Mutations in a nanobody directed at a Rhodobacterales acylphosphatase

This site on acylphosphatase mixes nonpolar side chains with acidic and basic ones, spread over a helix and neighboring strands. A binder must cover the nonpolar surface without leaving nearby charges or backbone groups unpartnered. Everything said here about structures and binding comes from computational prediction, not measurement.

Target sequence: MTTVAMKARVTGRVQGVAFRTWARAEALRHGLTGWVRNEPDGSVRALLMGPSDSVADMVRHMGRGPGAASVKDVLTERTDPDPGISGFSITG

Starting nanobody: DVQLVESGGGLVQPGGSLRLSCAASGRTSRTYDMGWFRQAPGKAREFVVAINWDGSTKDAVSLEGRFTISRDNAKNTVYLQINSLRPEDTAVYYCASQDFRSTDLLEEANWYFYWGQGTLVTVSS

Predicted structure:
Amino acid sequence: MTTVAMKARVTGRVQGVAFRTWARAEALRHGLTGWVRNEPDGSVRALLMGPSDSVADMVRHMGRGPGAASVKDVLTERTDPDPGISGFSITG
Amino acid sequence: DVQLVESGGGLVQPGGSLRLSCAASGRTSRTYDMGWFRQAPGKAREFVVAINWDGSTKDAVSLEGRFTISRDNAKNTVYLQINSLRPEDTAVYYCASQDFRSTDLLEEANWYFYWGQGTLVTVSS
Repeated sequence: MTTVAMKARVTGRVQGVAFRTWARAEALRHGLTGWVRNEPDGSVRALLMGPSDSVADMVRHMGRGPGAASVKDVLTERTDPDPGISGFSITG
Repeated sequence: DVQLVESGGGLVQPGGSLRLSCAASGRTSRTYDMGWFRQAPGKAREFVVAINWDGSTKDAVSLEGRFTISRDNAKNTVYLQINSLRPEDTAVYYCASQDFRSTDLLEEANWYFYWGQGTLVTVSS
């Protein structure tokens, strides 16, 4: 499969630090589709879809985040691609 | 960052056994999933075995269970036990790690962000 889909949950100081805006810009630069959102528990969740190398690179970048962020953990789960999603959006 | 150093390679006879070590140093709080890959001369790097942070493992089916990974979190070290060595096991063996957690162990090398410099295993009569 040339297109992979990964759900990611990012913990740490990751809200209120422009994480979602940064993540959308990085995802679009890598040609990924999906979404990113804040969760009530303080984490950020994302769906990343695209070529395996691009998704892997995006996961690596999310481990750092934007300069104001302090990422503690990134947990990923492989899932089925959703062909109904286009672009990369901030959903919450 | 994380530094990985493999050791334990050498010359062994067919049918023998060998134990490789991979010591992690640096920011080891993020060395969650770790694995072993190998590369024979003129061939692509191939997956051997991996272990996640909770101790579950995944090995390459083609290697018929001859390769066993274990980890000692107190020493930040993973081990590769290789049994019933064959000449085709001759390769440079690399330790690799991810700094994220995955619910399923990944076999593709592009998911591993930190790599050691490798240790050579030669199986020759």

Numbering is sequential along each chain, not by an antibody scheme. Mutated residues belong to the nanobody: positions 30 to 33 lie in CDR1 and 100 to 113 in CDR3. Each design is made from, and compared with, the best so far, called the incumbent.

Design 1. Asparagine goes in place of Asp33, which has no stable target contact. Computed binding goes up sharply, making this the incumbent. Asn33 also lacks a partner, so any effect is probably indirect. Elsewhere, Leu105 now packs against target Met6, and Ser102 and Trp111 hydrogen-bond to target Thr76 and Ser52, respectively, while Thr103 and Glu108 lose polar contacts.

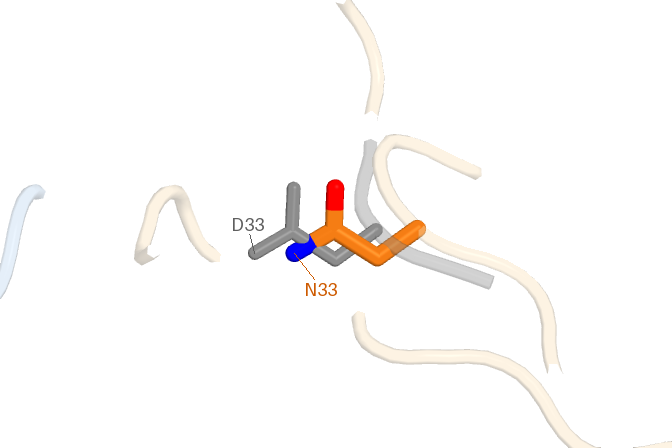
Asparagine in place of Asp33, with no target residue near enough to draw; in close-ups, old side chains are gray, new ones orange and target residues blue. These views use one predicted model apiece and draw its polar contacts as dashes; the discussion ignores those that don't recur across predictions.

Design 2. Phenylalanine goes in place of Trp111, and tyrosine in place of Phe113. Trp111 covers target Met6, Val55, Ala56 and Val59 and bonds to Ser52; Phe113 covers Ala56, Val59 and Arg60. The pair is expected to hurt greatly. Phe111 gives up Val55 and Ser52, Tyr113 keeps only Arg60, and the nanobody's Arg30 and Asn110 lose hydrogen bonds. Thinner coverage of the helix may be responsible.

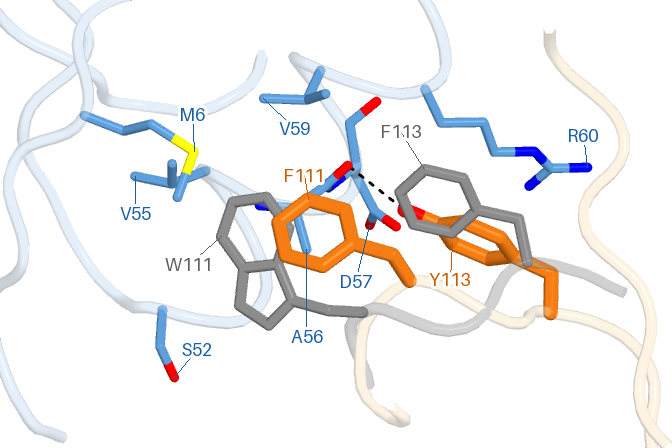
Phenylalanine in place of Trp111 and tyrosine in place of Phe113, near target Met6, Val55, Ala56, Val59 and Arg60.

Design 3. Tryptophan goes in place of Asp104, which only grazes target Arg78. Computed binding goes down steeply. Trp104 lies against target Met6, Glu77 and Arg78, while the nanobody's Leu105 leaves Met6. These contacts do not explain so large a loss.

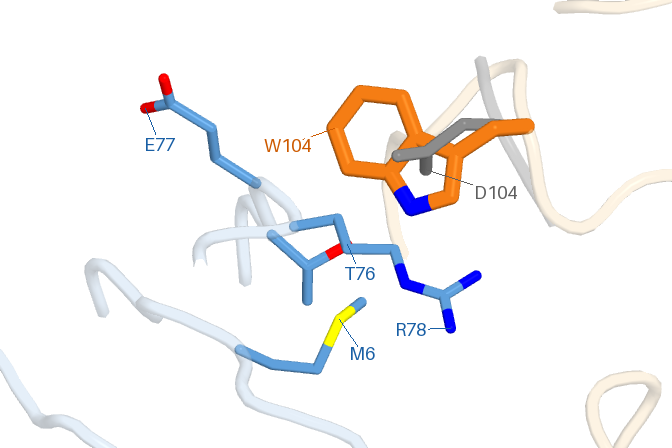
Tryptophan in place of Asp104, beside target Met6, Thr76, Glu77 and Arg78.

Design 4. Tryptophan in place of Asp104, at the edge of target Arg78, is combined with lysine in place of Arg30, which hydrogen-bonds to the backbone of target Gly63 and Val71. This is expected to hurt badly. The nanobody shifts: Lys30 has no stable partner, Trp104 lands on target Ala56 and Arg60, and Phe100 leaves target Val74 and Thr76. Lysine may be unable to reproduce arginine's branched hydrogen bonding.

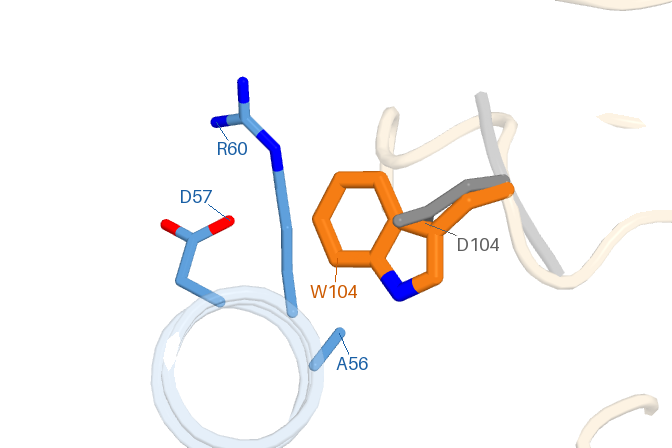
Tryptophan in place of Asp104, near target Ala56, Asp57 and Arg60, with the old binder laid onto the new pose.

Design 5. The sole mutation is tyrosine in place of Phe113, which rests on target Ala56, Val59 and Arg60. Computed binding goes far down. Tyr113 keeps Arg60 and bonds to the Ala56 backbone but no longer packs against Ala56 or Val59, and Trp111 loses target Ser52. The hydroxyl seems a poor trade for nonpolar contact, and could alone account for design 2.

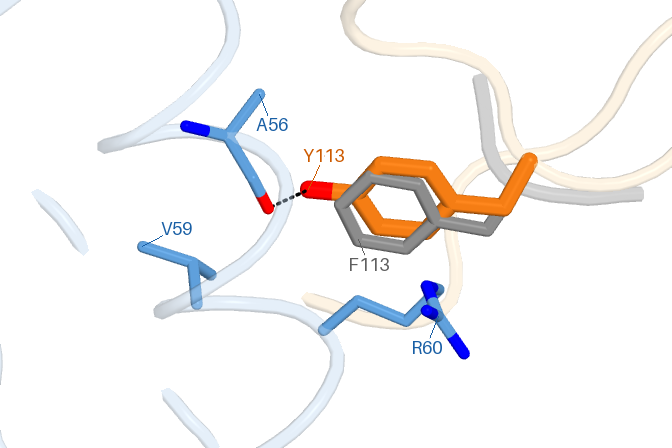
Tyrosine in place of Phe113, with target Ala56, Val59 and Arg60.

Design 6. Arginine goes in place of Tyr32, which hydrogen-bonds to target Asp73, and phenylalanine in place of Trp111, which spans target Met6 and the helix. The combination is expected to help and becomes the incumbent. Arg32 forms a salt bridge with Asp73 and bonds to the Lys72 backbone, Phe111 covers Met6, Val55 and Ala56, and the nanobody's Glu108 pairs with target Arg78. Better charge pairing is plausible, though neither mutation is isolated.

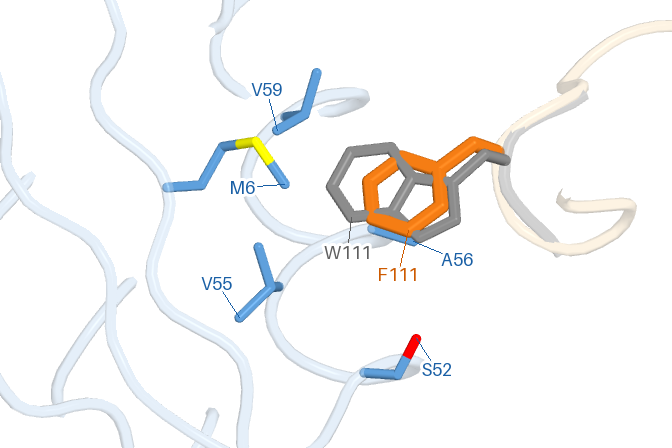
Phenylalanine in place of Trp111, among target Met6, Ser52, Val55, Ala56 and Val59.

Design 7. Valine goes in place of Asn110, which hydrogen-bonds to target Ser52 and Asp53, and leucine in place of Phe111, which covers Met6, Val55 and Ala56. Computed binding goes down heavily, and the nanobody cannot be placed reliably. Valine's side chain cannot hydrogen-bond and leucine offers less surface; either could matter.

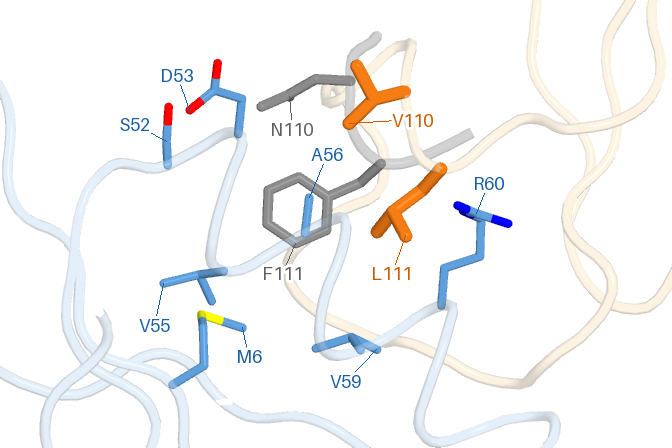
Valine in place of Asn110 and leucine in place of Phe111, near target Met6, Ser52, Asp53, Val55 and Ala56.

Design 8. Leucine goes in place of Phe100, which sits on target Val59, Val74 and Thr76, and asparagine in place of Asp104, which brushes Arg78. Together they are expected to hurt severely. No dependable binding geometry emerges. Losing the ring that bridges helix and strand is the likelier cause, since Asp104 contributes little contact.

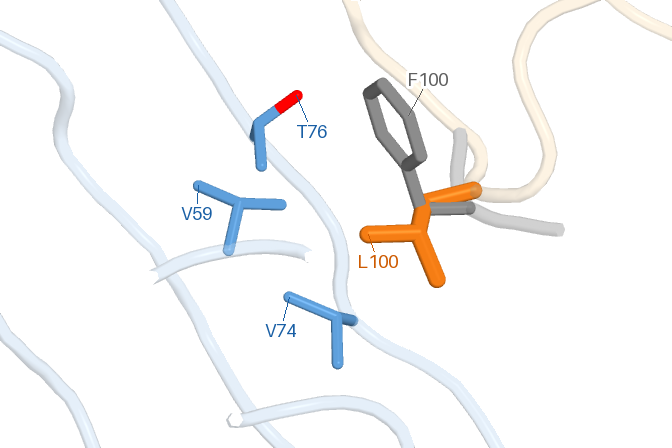
Leucine in place of Phe100, with target Val59, Val74 and Thr76.

Design 9. Alanine goes in place of Ser102, now only lightly touching target Thr76, and histidine in place of Leu105, which packs against Met6. Computed binding goes down substantially. Ala102 remains marginal, and His105 contacts Met6 and bonds to Arg78, but Phe111 loses target Val55. A polar ring may disturb this nonpolar cluster.

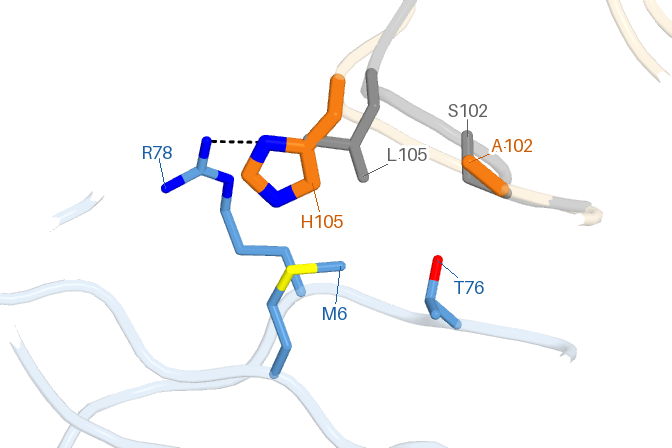
Alanine in place of Ser102 and histidine in place of Leu105, beside target Met6, Thr76 and Arg78.

Design 10. Glutamate goes in place of Arg32, the partner of target Asp73 and the Lys72 backbone. The reversal of charge is expected to hurt greatly. Glu32 holds no stable contact, and Arg30 loses its bond to target Gly63. Repulsion from Asp73 is the likely reason.

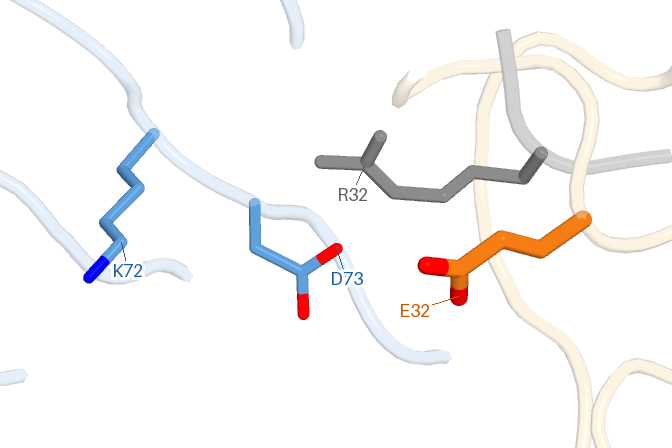
Glutamate in place of Arg32, near target Lys72 and Asp73.

Design 11. Arginine goes in place of Leu105, which touches target Met6, and methionine in place of Phe113, which covers Ala56, Val59 and Arg60. Down goes computed binding, by a wide margin. Arg105 reaches Val4 and Met6 but sits close to the like-charged Arg78, and Met113 keeps only Arg60. Repulsion and lost packing may both contribute.

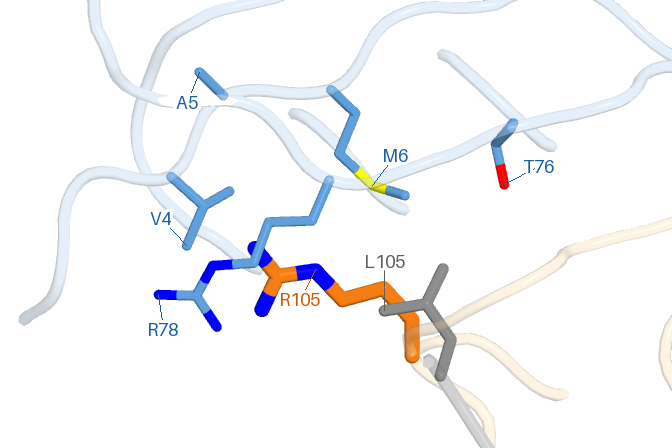
Arginine in place of Leu105, among target Val4, Met6, Thr76 and Arg78.

Design 12. Leucine goes in place of both Phe100, on target Val59, Val74 and Thr76, and Phe113, on Ala56, Val59 and Arg60. These mutations are expected to hurt badly. The modelled placement is too uncertain to assign contacts. Leucine preserves nonpolar character, which suggests that ring size or shape matters around Val59.

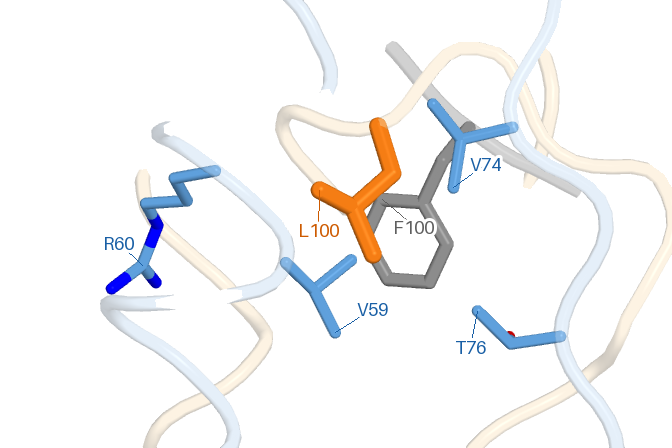
Leucine in place of Phe100, near target Val59, Arg60, Val74 and Thr76.

Design 13. Methionine goes in place of Arg30, bonded to the backbone of target Gly63 and Val71, and threonine in place of Asn110, bonded to Ser52 and Asp53. Computed binding goes down sharply. Met30 finds no lasting partner, and Thr110 only skims Ser52, Asp53 and Ala56. Losing polar anchors at both ends of the helix probably explains the drop.

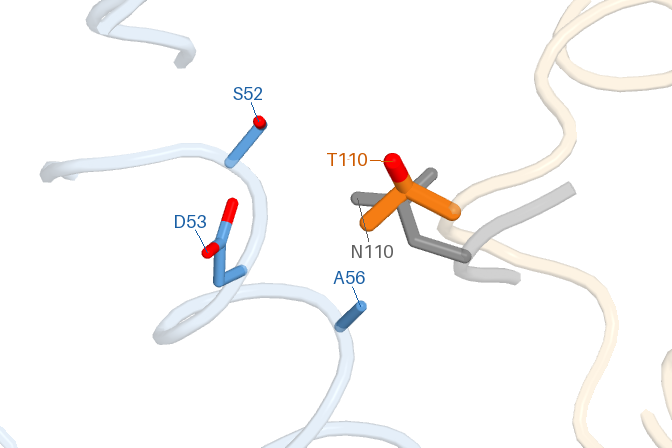
Threonine in place of Asn110, with target Ser52, Asp53 and Ala56.

Design 14. Glutamate goes in place of Asp104, which grazes target Arg78, and tyrosine in place of Phe113, which covers Ala56, Val59 and Arg60. The design is expected to hurt binding greatly. Glu104 makes no stable contact, and Arg30 and Arg32 each lose a bond to the target backbone. Tyr113 repeats the exchange of packing for a hydrogen bond seen in design 5, probably at similar cost.

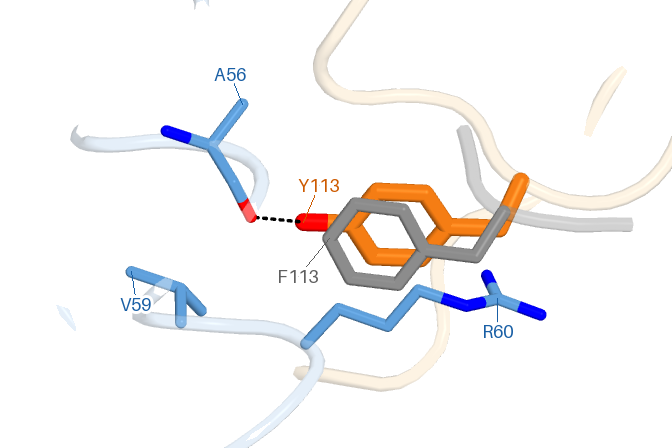
Tyrosine in place of Phe113, beside target Ala56, Val59 and Arg60.

Design 15. Threonine goes in place of Arg30, which bonds to target Gly63 and Val71, and tryptophan in place of Arg101. Arg101 forms a salt bridge with target Asp73, lies against Leu75 and pairs its backbone with Val74 and Thr76. Computed binding goes far down. Trp101 keeps the packing and backbone pairing, but trades the salt bridge for a hydrogen bond and loses one bond to Thr76. Thr30, probably too short, has no steady partner, which may be the greater cost.

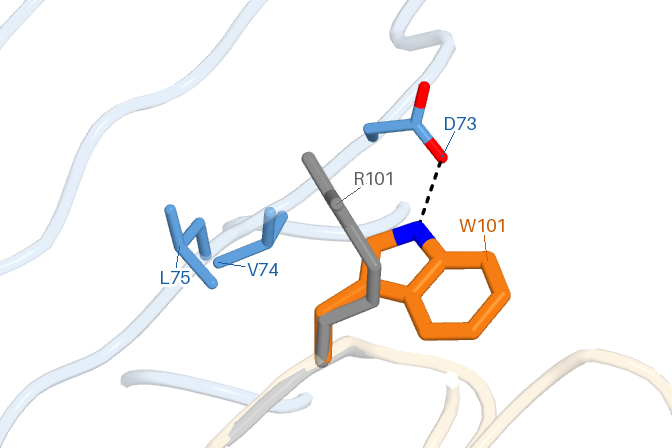
Tryptophan in place of Arg101, with target Asp73, Val74 and Leu75.

Design 16. Threonine goes in place of Phe111 and aspartate in place of Phe113; together these rings cover target Met6, Val55, Ala56, Val59 and Arg60. The mutations are expected to hurt severely. No trustworthy pose results, presumably because small polar side chains cannot cover this largely nonpolar surface.

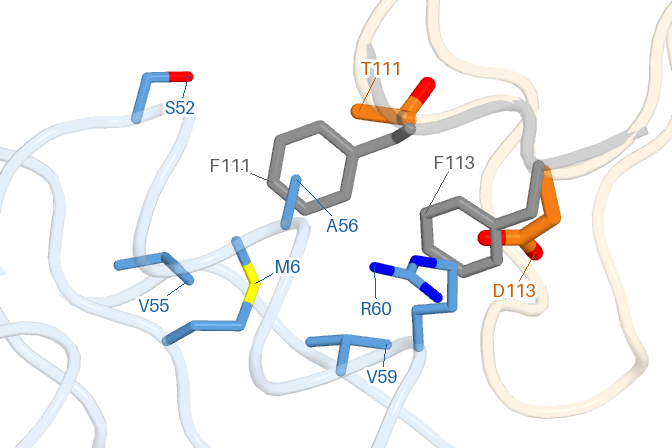
Threonine in place of Phe111 and aspartate in place of Phe113, laid onto the earlier pose near target Met6, Val55, Ala56, Val59 and Arg60.

Design 17. Histidine goes in place of Arg101, which contacts target Asp73 through Thr76, and tryptophan in place of Asp104, which brushes Arg78. Computed binding goes up, and this becomes the incumbent. His101 loses the salt bridge but keeps the packing and backbone bonds. Trp104 covers target Val4, Met6, Glu77 and Arg78 and bonds to Thr76, while Leu105 and Glu108 lose their contacts. The ring appears better seated than in design 3, perhaps owing to His101 or the mutations from design 6.

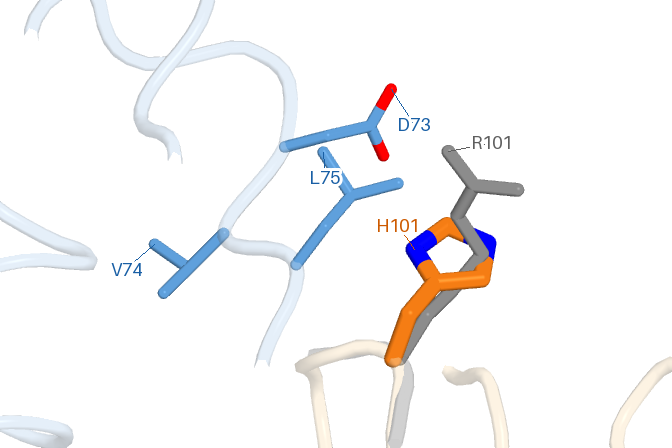
Histidine in place of Arg101, with target Asp73, Val74 and Leu75.

Design 17 is the best overall, with a confidently modelled interface and far better predicted binding than the start. It carries Arg32, Asn33, His101, Trp104 and Phe111.

Final nanobody: DVQLVESGGGLVQPGGSLRLSCAASGRTSRTRNMGWFRQAPGKAREFVVAINWDGSTKDAVSLEGRFTISRDNAKNTVYLQINSLRPEDTAVYYCASQDFHSTWLLEEANFYFYWGQGTLVTVSS

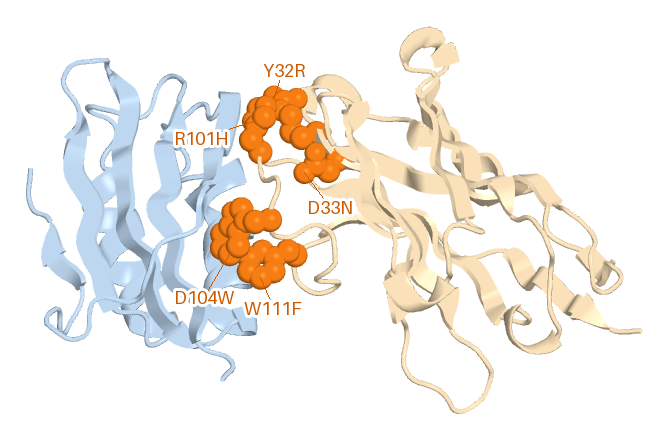
The final complex, with the target pale blue, the binder pale orange and side chains that differ from the start as orange spheres.

The predictions favor an aromatic core: nanobody Phe100 across target Val59, Val74 and Thr76, Phe113 on Ala56, Val59 and Arg60, and phenylalanine or tryptophan at 111 over Met6, Val55 and Ala56. Around it they favor Arg30 reaching the target backbone at Gly63, Arg32 facing Asp73, Asn110 bonding to Ser52 and Asp53, and neutral asparagine over aspartate at 33. Position 101 pairs its backbone with the target strand and need not be arginine. Tryptophan at 104 is favored only in the final combination.

The predictions most clearly disfavor glutamate at 32 and tyrosine at 113. On the weaker evidence of paired mutations, they also argue against replacing Arg30 or Asn110, removing the core rings, and putting histidine or arginine at 105 beside target Arg78.